Q: What surface of the target does the binder cover? The target is an SCP2 domain-containing protein from Chloroflexota, and the binder is a nanobody.

Target sequence: MSFFSSSQQFYATARALFDQVQAEYPQAAEDVRKAKLLIRFNCTDPDAIIMINGRKKPASVTYGENRIRPEVDVDLTTDTLHYILLGELRLAKALKTKELKVHGPMRKVLAVTELFHQCQAIYPRILREQGLIL

Starting nanobody: QVQLVETGGGLVQAGGSLRLSCAASGNISDDYLMGWYRQAPGKQRELVAAIFLPDYIDYADSVQGRFTISRDNAKNAVYLQMNSLTPEDTAVYFCNAKLLYRSRGDGKYDYWGQGTQVTVSS

Here is the predicted structure of the unmutated complex.
């Protein structure tokens, strides 16, 4: 069984996470904006799509299907994302086992690093606030 | 805790080749994104090449097809083979290691070497 029971639960959690990171660390997405990065996360189990758009001022996050073509396209399950955010699954291991697939120039992925690190720091609190863990 | 030391720089004629090496003093796991950057006088430091895993290698457009990055985790080393050098490649070349996976509160996830000079004469 996946950790998230529905796409709606996953989207609510992801939105709360990105909103809180932006509130507490408004510089977190600055590298994404400077690089004008378009990165998409195609999640399964449950199905979900998250797009981070660094070509907007400020950088935006959209939830669900959209028509924007990404520069970096990422495929994973929501469980894979969940355990990477918790620090329980290492990025290199996920790539080697194909639990995580990244398509696009790796140099663009560097631009998301700070945002991702701040998401990792805040994520357990968001899970507690959403009632998903104790 | 990671120290990076570049070697292999020097003076070379246009059309020549050089091989840069970056040795790390600590363990560099495959969780590190390794890169070569360069900085010419009066210019900003720019990415030349990056490698995360054998399948995840990027090059700047200006060096594509001429430079090859490689990594040997057993030797704790990263290499840059530079072929068909031109005067525009003249710069200080820096090795970089970035841990893409970190927790908040420790800013020591981005390590730089001291740099090695590459000079390409016409």
């Amino acid at each position: 069984m996946s950790f998230f029971s529905s796409s709606q639960q996953f989207y609510a959690t992801a939105r709360a996470l990105f909103d809180q990171v932006q509130a507490e660390y408004p510089q977190a997405a600055e590298d994404v904006r400077k690089a004008k990065l378009l990165i998409r996360f195609n999640c399964t189990d449950p199905d979900a799509i998250i797009m981070i758009n660094g070509r907007k001022k400020p950088a935006s996050v959209t939830y669900g299907e959209n028509r924007i073509r990404p520069e970096v396209d990422v495929d994973l399950t929501t469980d894979t994302l969940h355990y990477i955010l918790l620090g329980e699954l290492r990025l290199a291991k996920a790539l080697k086992t194909k639990e995580l697939k990244v398509h696009g120039p790796m140099r663009k992925v560097l631009a998301v690093t700070e945002l991702f690190h701040q998401c990792q720091a805040i994520y357990p609190r968001i899970l507690r606030e959403q009632g998903l863990i104790l | 805790q990671v120290q990076l030391v570049e070697t292999g720089g020097g003076l070379v004629q246009a059309g020549g080749s050089l091989r840069l090496s970056c040795a790390a003093s600590g363990n560099i796991s495959d969780d590190y994104l390794m890169g070569w950057y360069r900085q010419a006088p009066g210019k900003q430091r720019e990415l030349v090449a990056a490698i995360f895993l054998p399948d995840y290698i990027d090059y700047a457009d200006s060096v594509q097809g001429r430079f090859t990055i490689s990594r040997d985790n057993a030797k704790n080393a990263v290499y840059l083979q530079m072929n068909s050098l031109t005067p525009e490649d003249t710069a200080v070349y820096f090795c970089n290691a970035k841990l893409l996976y970190r927790s908040r509160g420790d800013g020591k996830y981005d390590y730089w070497g001291q740099g090695t000079q590459v000079t390409v004469s016409s």

A: It covers a mostly helical face. The target's L91, A92, L95, M106 and L110 form a nonpolar patch, bordered by the positively charged R90, K96 and R107, with T113, H117 and Q120 along one helix. All three of the nanobody's CDR loops reach this face. Numbering runs sequentially along each chain and follows no antibody scheme. Every structure and binding outcome here is computed, not measured.

Q: Can I order the nanobody with D31T and Y56R without worrying about losing binding?

A: No, predicted binding drops sharply. In the starting design, D31 in CDR1 forms a salt bridge with the target's R90 and a hydrogen bond to its A92 backbone, while Y56 in CDR2 lies against the target's L95, V102 and M106. The variant cannot be placed reliably on the target. Removing an acid and putting a positive charge over nonpolar residues could both hurt, but their effects cannot be separated.

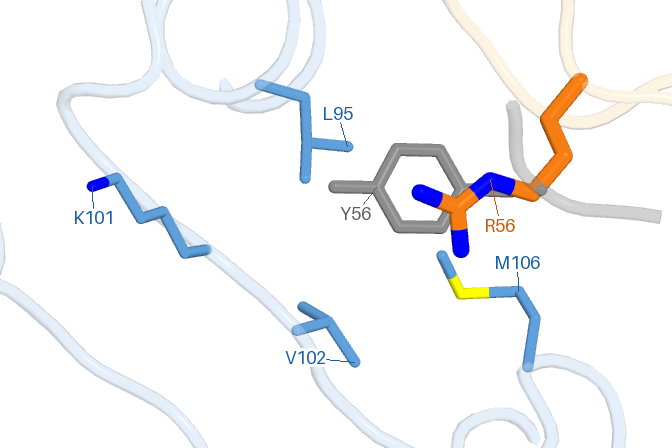
Y56R is shown near the target's L95, K101, V102 and M106, with the old side chain gray, the new one orange and target residues blue. Dashes in these pictures mark polar contacts in a single prediction; the description keeps to bonds found in a majority of the models.

Q: Is the K98H variant predicted to strengthen or weaken binding?

A: It is predicted to strengthen it. The lysine in CDR3 only grazes the target's L110 and T113, whereas histidine rests against both and hydrogen-bonds to T113. The binder's L100 also reaches L110, though its Y101 loses a backbone hydrogen bond to the target's H117. A compact ring with polar nitrogens probably suits this partly nonpolar spot better than a long, charged chain. K98H is carried forward.

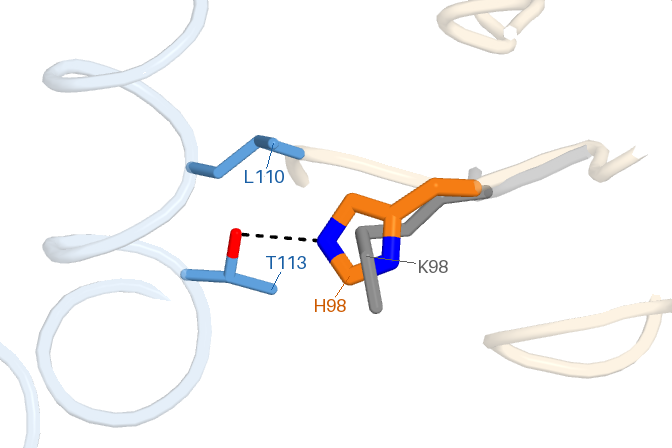
K98H is shown beside the target's L110 and T113.

Q: Does the variant with S29M and L99P outperform the best design so far?

A: No, it underperforms in the prediction. S29 in CDR1 just brushes the target's R90, and methionine finds no lasting contact. L99 in CDR3 makes a backbone hydrogen bond to the target's H117, which disappears with proline, leaving a faint touch on T113. The binder's L100 and R102 also lose their backbone bonds to the target's H117 and Q120. Proline lacks an amide hydrogen and restricts the loop, so it is a plausible cause, though it is not tested alone.

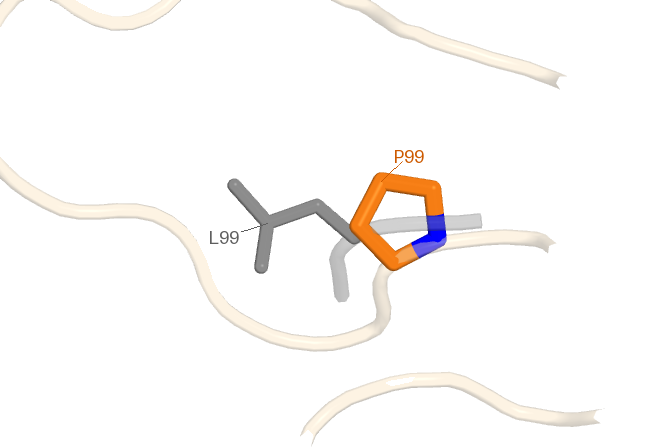
L99P is shown with no target residue close enough to be drawn.

Q: Describe how the variant with F52R and Y109A binds compared with the best design so far.

A: It is predicted to bind far more weakly. F52 in CDR2 covers the target's L91, A92 and L95, and Y109 in CDR3 leans on and hydrogen-bonds to the target's H117. With both replaced, no trustworthy arrangement of the complex emerges. Arginine would bring a charge onto a greasy surface and alanine would remove a ring, so either may contribute.

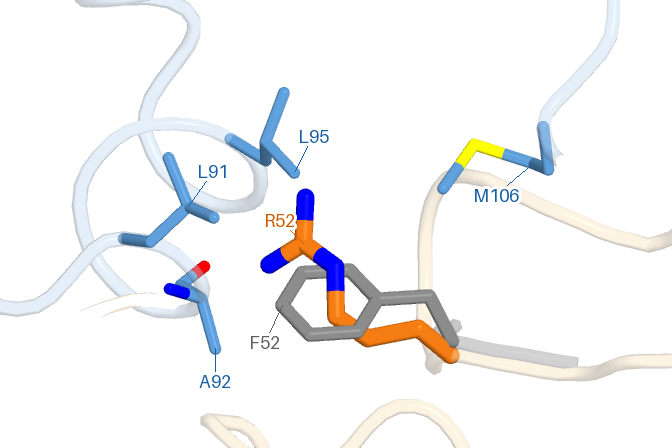
F52R is shown near the target's L91, A92, L95 and M106, with the variant laid onto the earlier design's pose.

Q: Is the D58M variant expected to keep, gain or lose binding?

A: It is likely to lose binding. D58 in CDR2 sits against the target's P105 and M106, and holds R107 through a salt bridge and a hydrogen bond to its backbone. Methionine touches the target's M106, R107 and L110 but can make neither polar link. The binder's L47, Y56 and H98 also shed contacts. Nonpolar contact seems a poor exchange for a carboxylate that matches both a charge and a backbone amide.

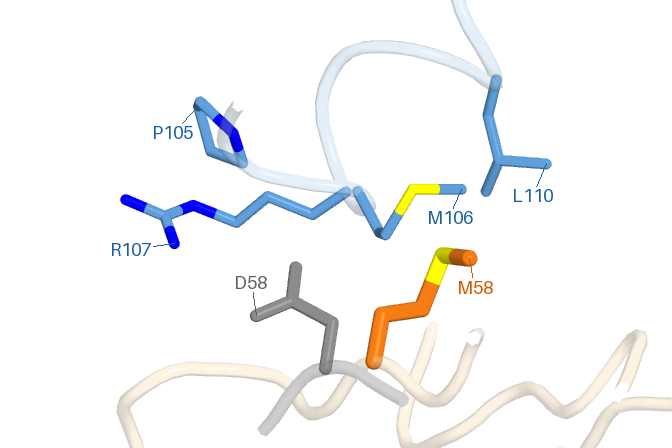
D58M is shown with the target's P105, M106, R107 and L110.

Q: Can I order D31S with D106N without risking binding?

A: Yes, predicted binding should hold steady. Serine in CDR1 gives up the aspartate's links to the target's R90 and A92, and the binder's position 106, in CDR3, makes no lasting contact as either residue. The binder's D30 shifts toward R90 and loses its salt bridge to the target's K96. These exposed charge pairs appear to add little, perhaps because water competes for them. Neither substitution is kept.

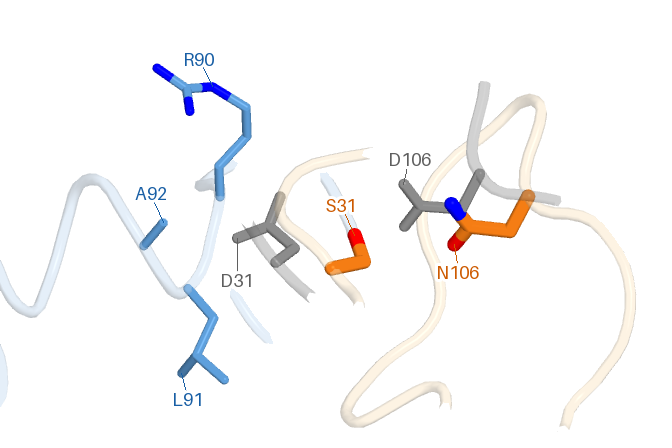
D31S and D106N are shown with the target's R90, L91 and A92.

Q: Is Y56G predicted to strengthen or weaken binding?

A: It is predicted to weaken it greatly. The CDR2 tyrosine spans the target's L95, V102 and M106, while glycine hardly reaches M106. The binder's F52 also slips off the target's A92. Removing the whole side chain may both uncover the patch and loosen the loop, and this variant does not tell those effects apart.

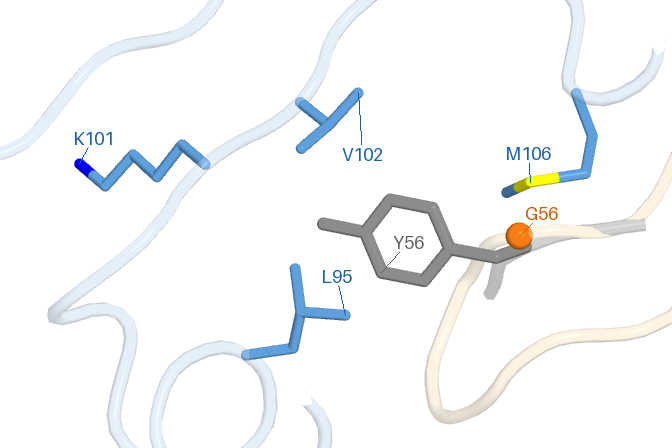
Y56G is shown near the target's L95, K101, V102 and M106.

Q: Does the variant with F52L and Y56F outperform the best design so far?

A: No, it is predicted to underperform. In CDR2, leucine only skims the target's L95 and M106, where F52 covers L91, A92 and L95. Phenylalanine at 56 keeps the target's L95 and M106 but misses V102. Both substitutions preserve nonpolar character, so size and shape probably matter here too, although neither can be blamed alone.

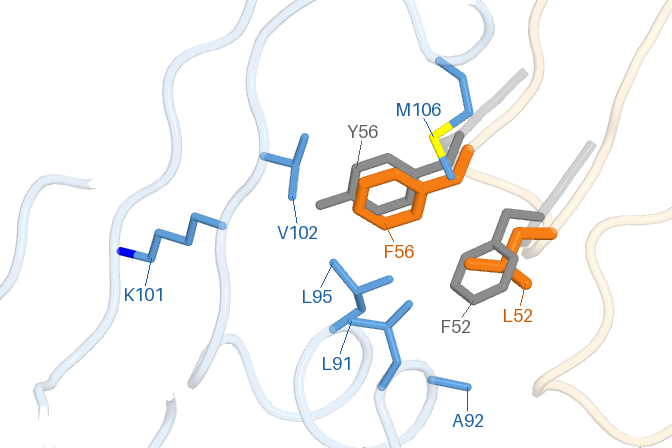
Y56F and F52L are shown with the target's L91, A92, L95, V102 and M106.

Q: Describe how the R102S variant binds compared with the best design so far.

A: Its predicted binding is about the same. R102 in CDR3 lies against the target's H117 and makes a backbone hydrogen bond to Q120, while serine has only a light touch on each. The binder's D31 and L100 lose hydrogen bonds as well. The contacts do not explain why this costs so little, but the arginine seems dispensable. The substitution is not kept.

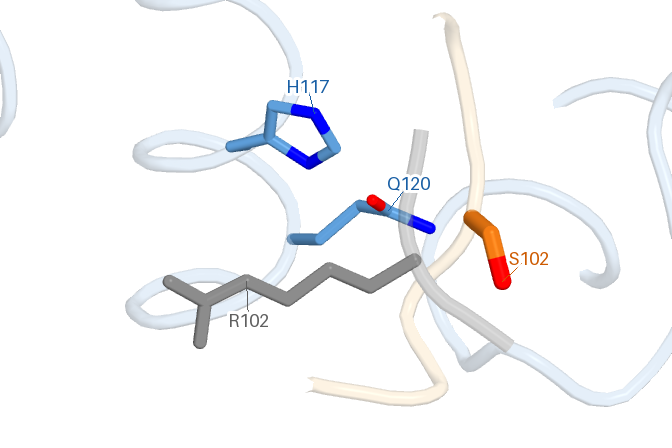
R102S is shown beside the target's H117 and Q120.

Q: Is the L100Y variant expected to keep, gain or lose binding?

A: It is likely to lose binding. At this CDR3 position, leucine and tyrosine both meet the target's L91, V109 and L110. With tyrosine, however, the backbone hydrogen bond to the target's H117 goes, as does the one from the binder's R102 to Q120. The bulkier, more polar side chain may fit this nonpolar site less well and displace the loop.

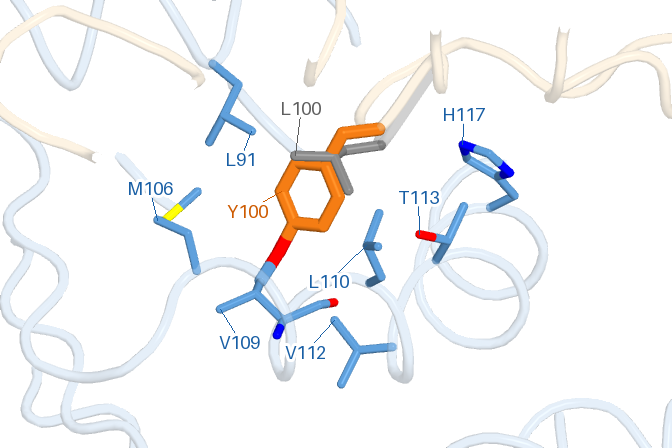
L100Y is shown among the target's L91, V109, L110, T113 and H117.

Q: Can I order R102L without worrying about losing binding?

A: Yes, binding is expected to hold steady. Leucine keeps the arginine's contact with the target's H117 and its backbone hydrogen bond to Q120, though the binder's D30, D31 and L100 each give up a contact. Together with the serine result, this suggests that this CDR3 position needs no positive charge. The best design so far keeps R102.

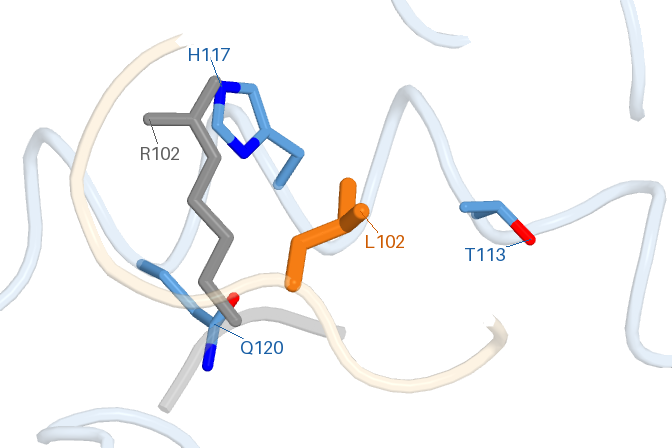
R102L is shown with the target's T113, H117 and Q120.

Q: Is Y101Q predicted to strengthen or weaken binding?

A: It is predicted to strengthen it. The CDR3 tyrosine rests against the target's R90, L91 and F116. Glutamine keeps those contacts and adds hydrogen bonds to R90 and to the backbone of the target's I84, L89 and L91. The binder's Y109 gains a hydrogen bond to the target's E114, while its D31 lets go of R90 and A92. A slender amide that both donates and accepts hydrogen bonds probably satisfies backbone groups that the ring cannot. Y101Q is carried forward with K98H.

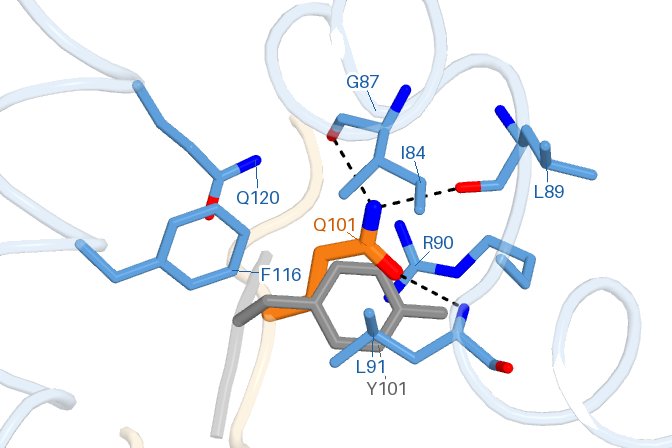
Y101Q is shown with the target's I84, L89, R90, L91 and F116.

Q: Does the D30F variant outperform the best design so far?

A: No, they perform alike in the prediction. D30 in CDR1 touches the target's A92 and forms a salt bridge with K96, whereas phenylalanine makes only glancing contact with either. This again suggests that charge pairing at this edge contributes little, and the ring finds nowhere to settle. D30 stays.

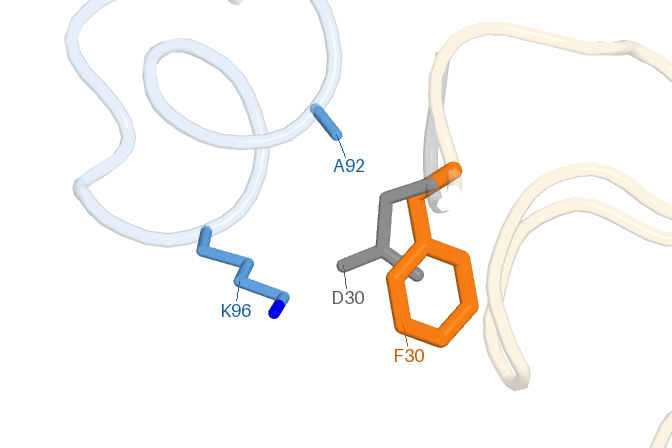
D30F is shown near the target's A92 and K96.

Q: Describe how the variant with F52S and Q101S binds compared with the best design so far.

A: It is modelled to bind far more weakly. Serine at 52 in CDR2 loses the ring's hold on the target's L91, A92 and L95. Serine at 101 in CDR3 still touches the target's L91 and F116 and hydrogen-bonds to Q120, but loses the bonds to I84, L89, R90 and L91. The binder's L53 leaves the target's A92 and K96, and new CDR1 contacts do not compensate. Both serines are probably too short for their sites, but their shares of the loss are unknown.

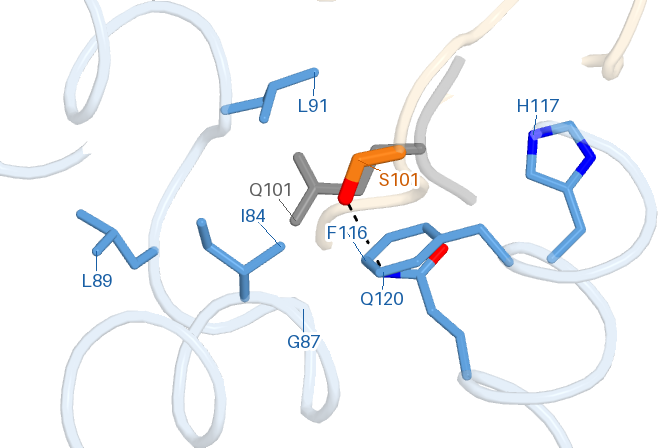
Q101S is shown with the target's I84, L89, L91, F116 and Q120.

Q: Is the Y109F variant expected to keep, gain or lose binding?

A: It is likely to keep it. Phenylalanine in CDR3 still lies against the target's H117 but lacks the hydroxyl that hydrogen-bonds to E114. That bond therefore seems to be worth little. The best design so far retains the tyrosine.

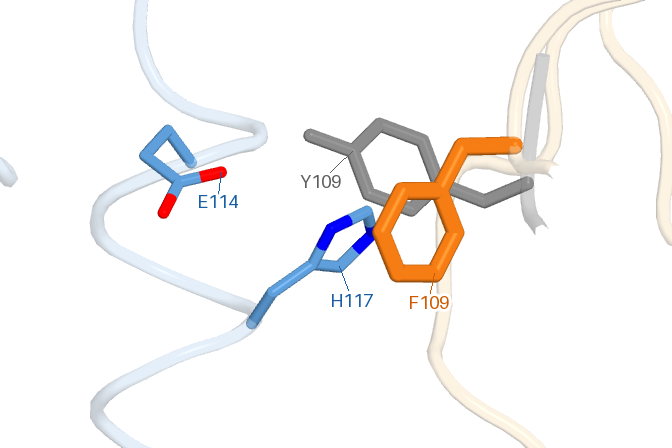
Y109F is shown beside the target's E114 and H117.

Q: Can I order Y56T without risking binding?

A: Yes, predicted binding should hold steady. Threonine in CDR2 keeps contact with the target's M106 while giving up L95 and V102, and the binder's L33 now meets M106 too. So a ring is not essential, at least with Q101 present. Unlike glycine, threonine may supply enough side chain to cover M106 and steady the loop. Y56 stays.

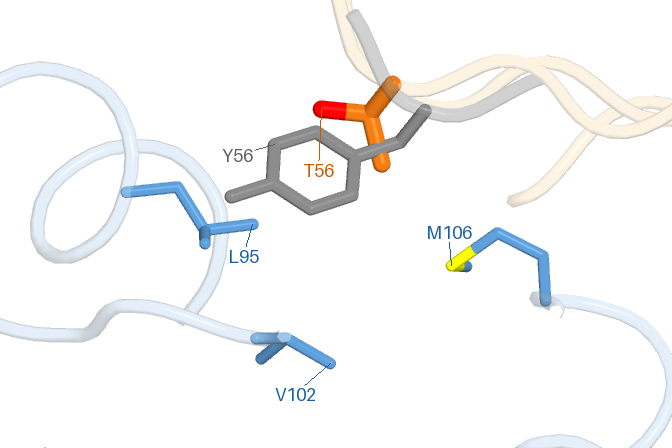
Y56T is shown near the target's L95, V102 and M106.

Q: Is the variant with A50L and S103Y predicted to strengthen or weaken binding?

A: It is predicted to strengthen it. A50 in CDR2 has no lasting target contact, while leucine reaches the target's M106, R107 and L110. S103 in CDR3 only grazes the target's R90, while tyrosine lies against G87 and R90, although the binder's Q101 gives up some of its hold on R90. Both larger side chains plausibly fill unused space, and neither can be credited alone. Both are carried forward.

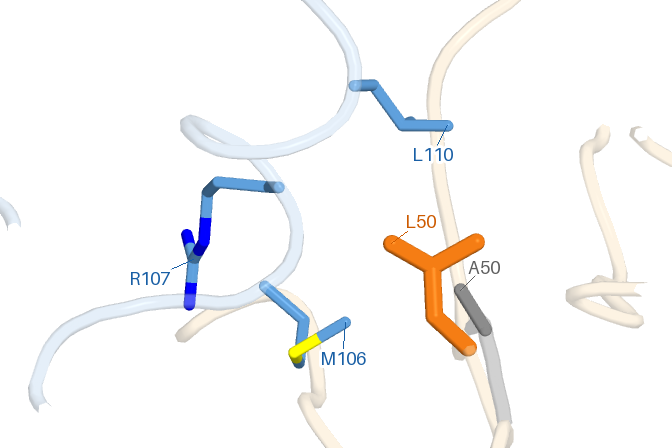
A50L is shown with the target's M106, R107 and L110.

Q: Which design is best overall?

A: The one carrying A50L, K98H, Y101Q and S103Y. It is predicted to bind far better than the starting nanobody, and its interface is modelled with confidence.

Final sequence: QVQLVETGGGLVQAGGSLRLSCAASGNISDDYLMGWYRQAPGKQRELVALIFLPDYIDYADSVQGRFTISRDNAKNAVYLQMNSLTPEDTAVYFCNAHLLQRYRGDGKYDYWGQGTQVTVSS

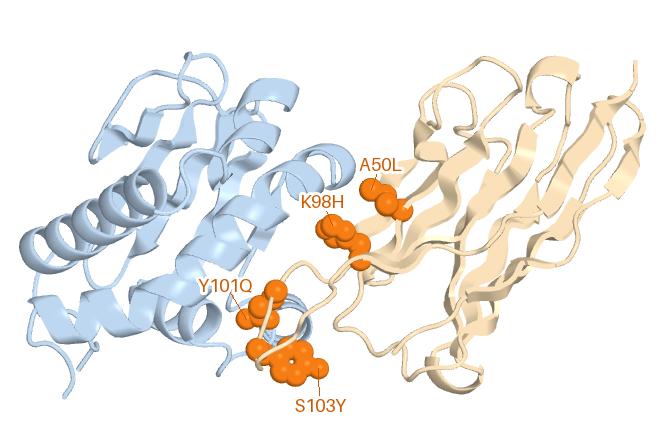
The whole final complex is shown with the target pale blue, the binder pale orange and the side chains that differ from the start as orange spheres.

Q: What does this target want from a binder?

A: The predictions favor nonpolar cover over its central patch, with well-placed polar groups around it. On the binder, that means phenylalanine at 52 over the target's L91, A92 and L95, though every replacement there comes paired with another substitution. It also means leucine at 100 near the target's V109, and tyrosine or threonine at 56 against its M106. The favored polar residues are aspartate at 58 for the target's R107, histidine at 98 for its T113, and glutamine at 101 for the backbone of its I84, L89 and L91. Leucine at 50 and tyrosine at 103 are favored as a pair.

The binder's positions 30, 31 and 102 and the hydroxyl of its Y109 appear more forgiving. The predictions argue against glycine at 56, methionine at 58 and tyrosine at 100. Less certainly, because these appear only in pairs, they disfavor arginine at 52 or 56, smaller side chains at 52, serine at 101, and proline at 99, where the binder's backbone meets the target's H117.